Biochemist: A glutamate on one of the target's helices faces a nanobody's CDR loops, with a sheet alongside. The target is a DUF6841 domain-containing protein: MDPSTESFDADDVQTFLTTYGVALSTGDLDTIGESYAFPALVVGSTGSVLLADPEDVRESTTETARGFRERGLVGVVAHLEDVEEVGDALVWARVRWSYRDEYANEQEAQEVRYLLRRARDTFEVCVAAPVTP

The starting nanobody is: EVQLVESGGGLVQAGESLRLSCAASGSLSRSYGVGWYRQPPGKQREGVAAIYWLELLLYAESVKGRFAISKANAKNTVYLQMNSLRPEDTAVYYCKVGQSGRDYWGQGTQVTVSS

A model of the two together, with the target as the first chain:
Amino acid sequence: MDPSTESFDADDVQTFLTTYGVALSTGDLDTIGESYAFPALVVGSTGSVLLADPEDVRESTTETARGFRERGLVGVVAHLEDVEEVGDALVWARVRWSYRDEYANEQEAQEVRYLLRRARDTFEVCVAAPVTP
Amino acid sequence: EVQLVESGGGLVQAGESLRLSCAASGSLSRSYGVGWYRQPPGKQREGVAAIYWLELLLYAESVKGRFAISKANAKNTVYLQMNSLRPEDTAVYYCKVGQSGRDYWGQGTQVTVSS
């Protein structure tokens, strides 16, 4: 056994989320599409949506980015609030997204819970569950 | 192409509530950016409320706390619950769906709030 543990590193999860946030804020649709395991599931308060391929994610991301531009939101920052390992390959993550203007003032926020799977050097989203306040 | 039909507008007194509906010809379950805009008399159209992917809700500051947007995927319908209405909320309200950089608009429904 090496001197470190074999558990997931929360810093690795944070890095994945930061990369995703930057991709969303800059409109990097390829990175966004590559961040999901397909099929993936969005579980909302009124039902579930199956994401079958990267185009499903890219179209929705495009419209969200347009909404951000209308509101002057240029920063997308992830605050990882909780990580729970599920075996050696899966993790539940509770994330607070902070959406910020050009002065770094938070204008909107959203909590999402994710089931992530380790994939090569990073993670992929298997389930996304927005948390309605 | 998405076709949108608004309903639920009308004349109400200040302080009352009204619920607008927007029926879409196709599924809204994929969250293509759906929302409500309004055009007050003599003014340009302005955004009111929208639902984006992952149920992200964005509201105009002037309506926060009074209006609530929701979506019923089973009915392909978006709603706008408008509480505590004020005369300045008087406008034609439009439903919009954004898809692949294009906007699809309904024909609008009139909301008139009297003192």

Structural biologist: That glutamate is E63, numbering sequentially along each chain. Every structure and effect here is predicted, with no binding measurements involved.

Biochemist: What does G98A do in CDR3?

Structural biologist: Predicted affinity is higher. Glycine hardly reaches the target's E63, whereas alanine rests against it, so the methyl probably fills a small gap. This mutant becomes the incumbent, the best design so far.

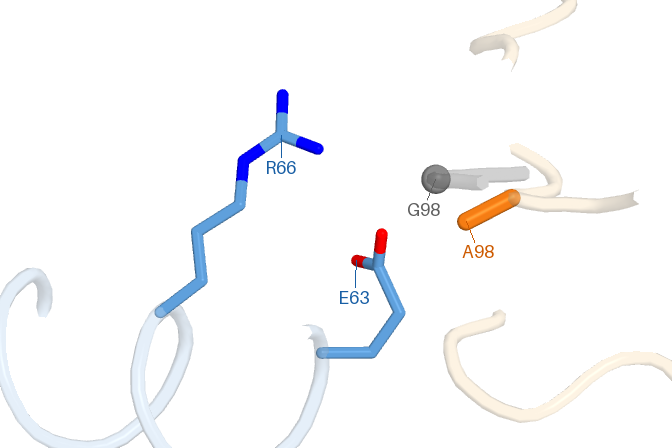
G98A beside target E63 and R66, with the old side chain gray, the new one orange and target residues blue. These views use one predicted model apiece and draw its polar contacts as dashes; the description keeps to bonds found in a majority of the models.

Biochemist: And R30G+W53F?

Structural biologist: The pair is computed to be favorable and is kept. CDR1's R30 gives up a salt bridge to target D56 and a hydrogen bond to the target's L50 backbone. In CDR2, the smaller ring at 53 still meets target V42, L51 and S60, while the binder's K96 gains a salt bridge to E63. Phenylalanine may suit that largely hydrophobic patch, but neither mutation can take sole credit.

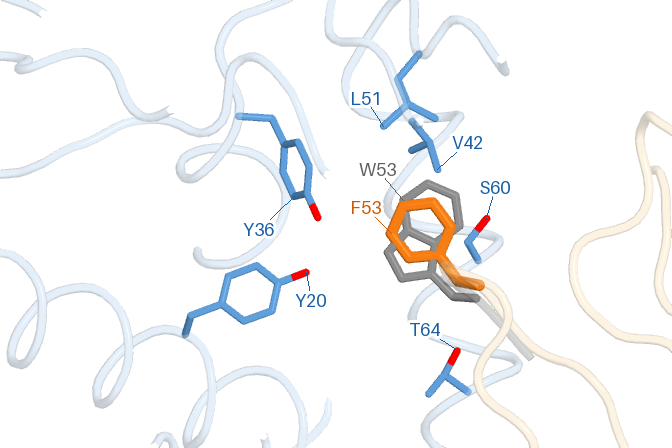
W53F among target Y36, V42, L51 and S60.

Biochemist: What about F53Y+L54V?

Structural biologist: Predicted binding is sharply reduced, and no reliable pose emerges. In the incumbent, L54 lies against target V42 and V112, its backbone hydrogen-bonded to Q110. Valine may fall short, or tyrosine may bury a hydroxyl without a partner.

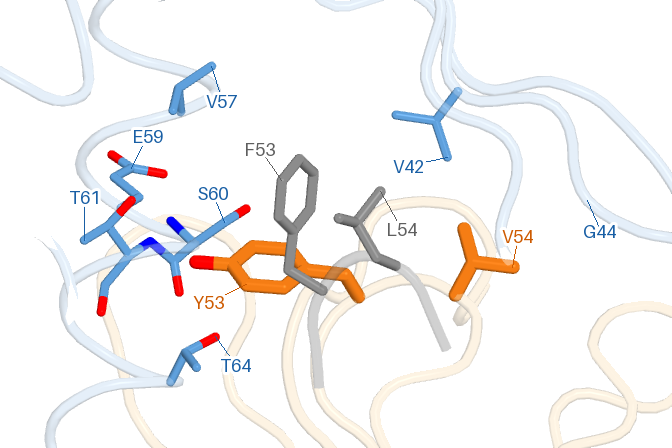
F53Y+L54V laid onto the earlier pose, near target V42, G44 and S60.

Biochemist: How does Y32S+G33S fare in CDR1?

Structural biologist: Predicted binding is improved, making this the incumbent. Y32 lay across target E59, S60 and E63; serine keeps only E63. At 33, where glycine merely grazed E63, serine packs against it and adds a hydrogen bond. A small hydroxyl donor suits a carboxylate, although both mutations could contribute.

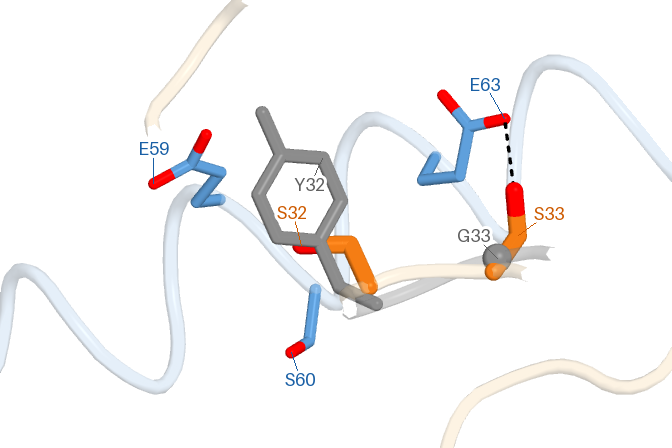
Y32S+G33S facing target E59, S60 and E63.

Biochemist: And L56S+Y59G?

Structural biologist: This is computed to be strongly unfavorable, with no dependable placement. The incumbent's L56 nestles against target F68, Y99 and Q110, and its Y59 backbone bonds to R71. Serine removes hydrophobic bulk, and glycine may loosen that backbone.

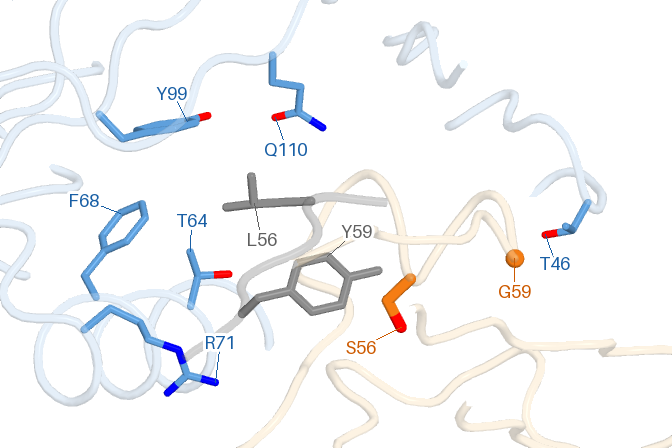
L56S+Y59G superimposed on the earlier pose, with target F68, R71, Y99 and Q110.

Biochemist: What happens with Y52H+Q99N?

Structural biologist: Predicted affinity is much lower. CDR2's Y52 covers E63, T64 and G67 on the target helix, but histidine holds only T64. The binder's S33 also loses its hydrogen bond to E63. Binder position 99 makes no lasting contact either way, so I suspect the smaller ring, without proof.

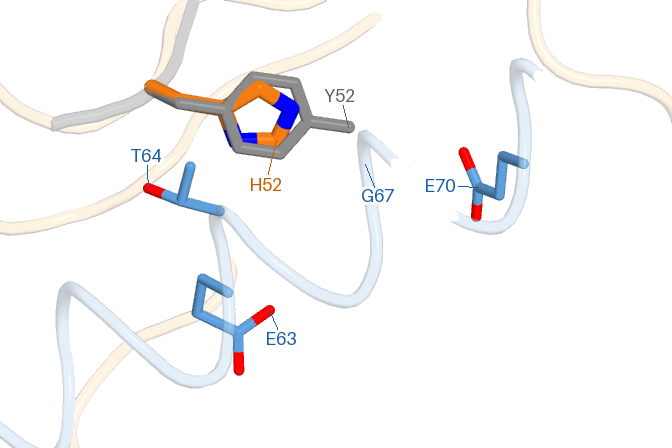
Y52H against target E63, T64 and G67.

Biochemist: What of F53G+L57G?

Structural biologist: Predicted binding is greatly reduced. The incumbent's F53 sits among target Y36, V42, L51 and S60, a space glycine cannot fill. The pose shifts, and the binder's L54 moves onto L51 and S60, losing its bond to Q110. Binder L57 had little contact, though a second glycine could slacken the loop.

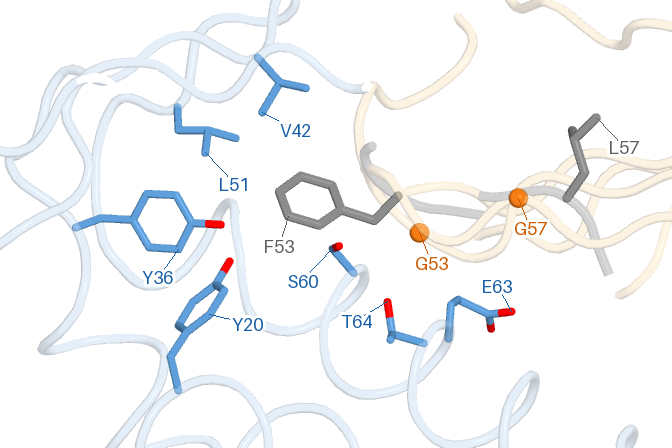
F53G+L57G with target Y36, V42, L51 and S60.

Biochemist: And S29K+S100T?

Structural biologist: Predicted binding is essentially unchanged, so the incumbent stays. CDR1 position 29 only brushes target V49, and S48 too as lysine. CDR3 position 100 skims target E59 either way. Both appear peripheral.

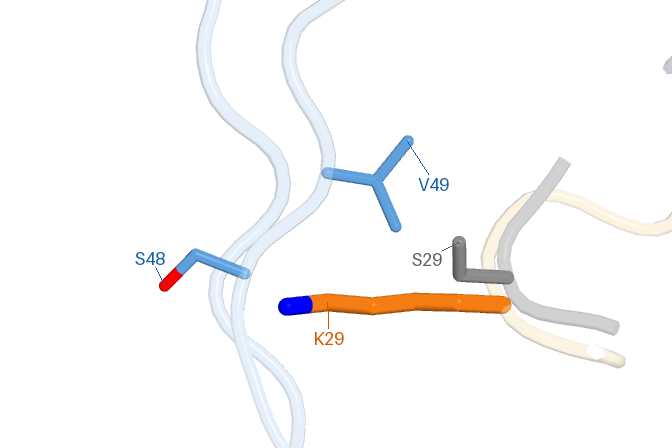
S29K near target S48 and V49.

Biochemist: What does L58F do?

Structural biologist: It is computed to be highly unfavorable. Phenylalanine retains leucine's contacts with target G67, F68, R71 and E108 and adds L73, yet the binder's S32 and S33 lose E63. The bulkier ring may lever the nanobody out of position, so extra local contact can be costly elsewhere.

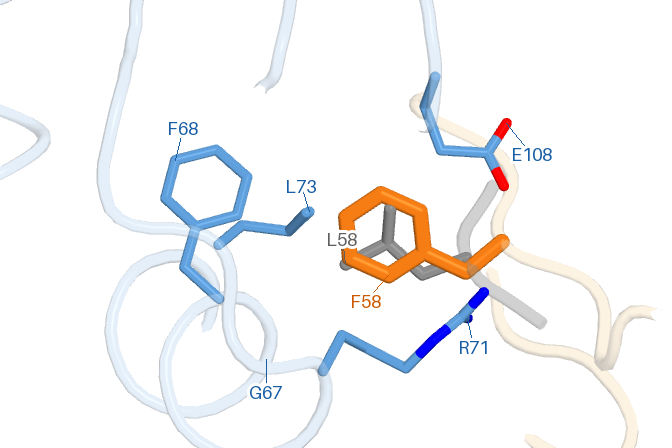
L58F among target G67, F68, R71, L73 and E108.

Biochemist: How about S33F+A50S?

Structural biologist: Predicted affinity is lower. Phenylalanine touches target E63 but cannot donate serine's hydrogen bond. Binder position 50 loses its faint contact with R71, and framework Y37 loses its hydrogen bond and packing with target E70. The missing polar contacts plausibly account for the decline.

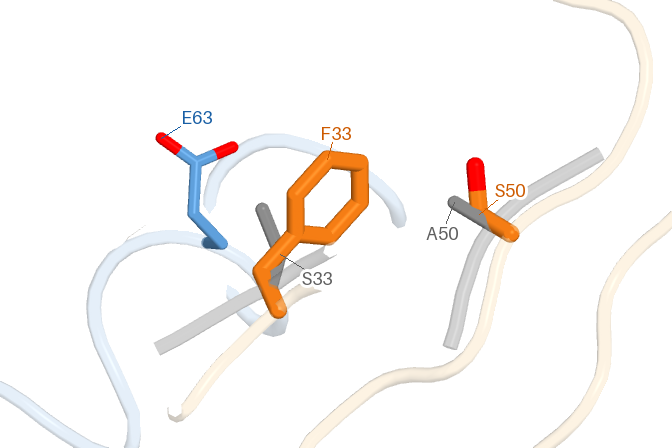
S33F+A50S with target E63.

Biochemist: And S29F+L56T?

Structural biologist: Predicted binding is markedly reduced. Threonine at 56 keeps target Y99 and hydrogen-bonds to Q110, but loses F68. Position 29 loses only a glancing touch of V49, which points toward the missing leucine as the larger problem.

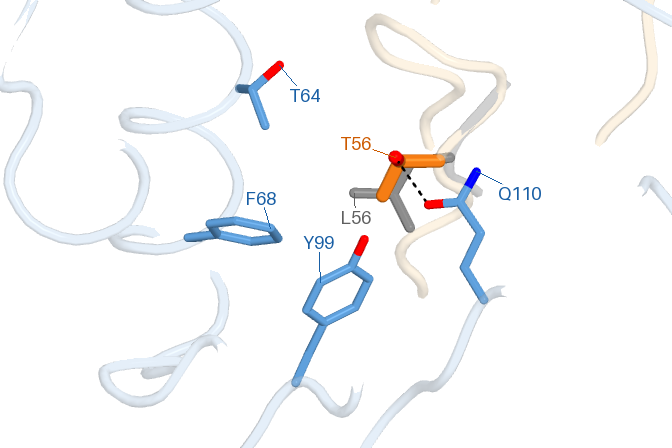
L56T beside target F68, Y99 and Q110.

Biochemist: What follows from Y52S+L57S?

Structural biologist: Predicted affinity is far lower, and the pose is too uncertain to read. Serine could hardly replace Y52's coverage of target E63, T64 and G67. Binder L57 only grazed E108, but a role in shaping CDR2 remains possible.

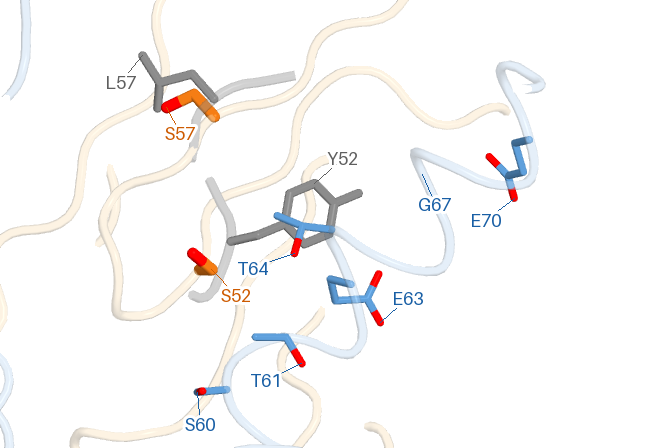
Y52S+L57S with target E63, T64, G67 and E70.

Biochemist: And S32Y+S33T?

Structural biologist: The combination is computed to be unfavorable. The restored tyrosine finds no steady contact, where serine touched target E63. Threonine packs against E63 without the hydrogen bond, perhaps because its methyl turns the hydroxyl away.

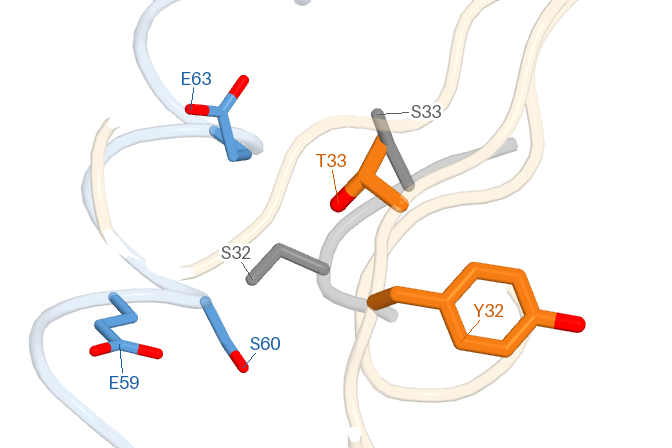
S32Y+S33T near target E59, S60 and E63.

Biochemist: What about S33G+K96I?

Structural biologist: Predicted binding is severely reduced. Target E63 loses both the serine's hydrogen bond and the lysine's salt bridge. Removing K96 also ends a like-charge approach to target R66, but any relief seems too small to compensate.

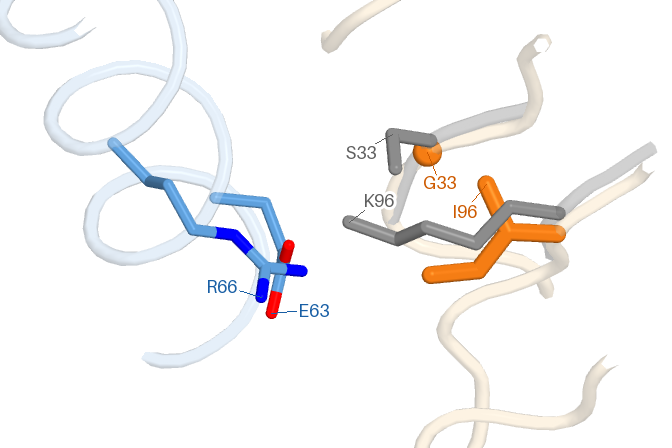
S33G+K96I beside target E63 and R66.

Biochemist: And L56N+Q99K?

Structural biologist: Here predicted affinity is much lower. Asparagine keeps target Q110 but leaves the rings of F68 and Y99, and the binder's F53 loses V42. Binder position 99 still finds no steady partner. Serine, threonine and asparagine at 56 all accompany large predicted losses, suggesting a hydrophobic requirement, though each came with another mutation.

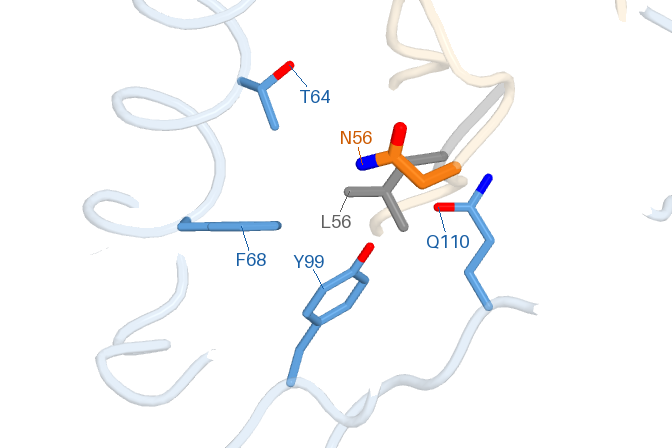
L56N with target F68, Y99 and Q110.

Biochemist: Which design is best overall?

Structural biologist: The one carrying R30G+Y32S+G33S+W53F+G98A, whose predicted binding is greatly improved over the start, with a confidently modelled interface: EVQLVESGGGLVQAGESLRLSCAASGSLSGSSSVGWYRQPPGKQREGVAAIYFLELLLYAESVKGRFAISKANAKNTVYLQMNSLRPEDTAVYYCKVAQSGRDYWGQGTQVTVSS

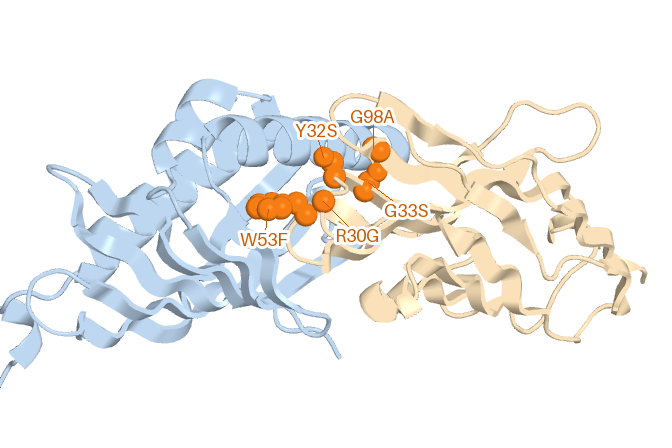
The final complex, target pale blue and binder pale orange, with side chains that differ from the start as orange spheres.

Biochemist: So what does this target want?

Structural biologist: The predictions favor a closely fitted, largely hydrophobic CDR2: Y52 along the target helix, F53 against V42 and L51, L54 against V42 and V112, L56 against the target's F68 and Y99, and leucine at 58 beside R71. Around target E63, they favor small binder residues, S32 and A98, with S33 donating a hydrogen bond and K96 supplying positive charge.

The model also retains polar links from binder E55 to target S45, Y37 to E70, K64 to E108 and D103 to R66, though no mutant changes those residues. The predictions argue against shrinking 52, emptying 53, making 56 polar, enlarging 58, or stripping E63 of its polar partners.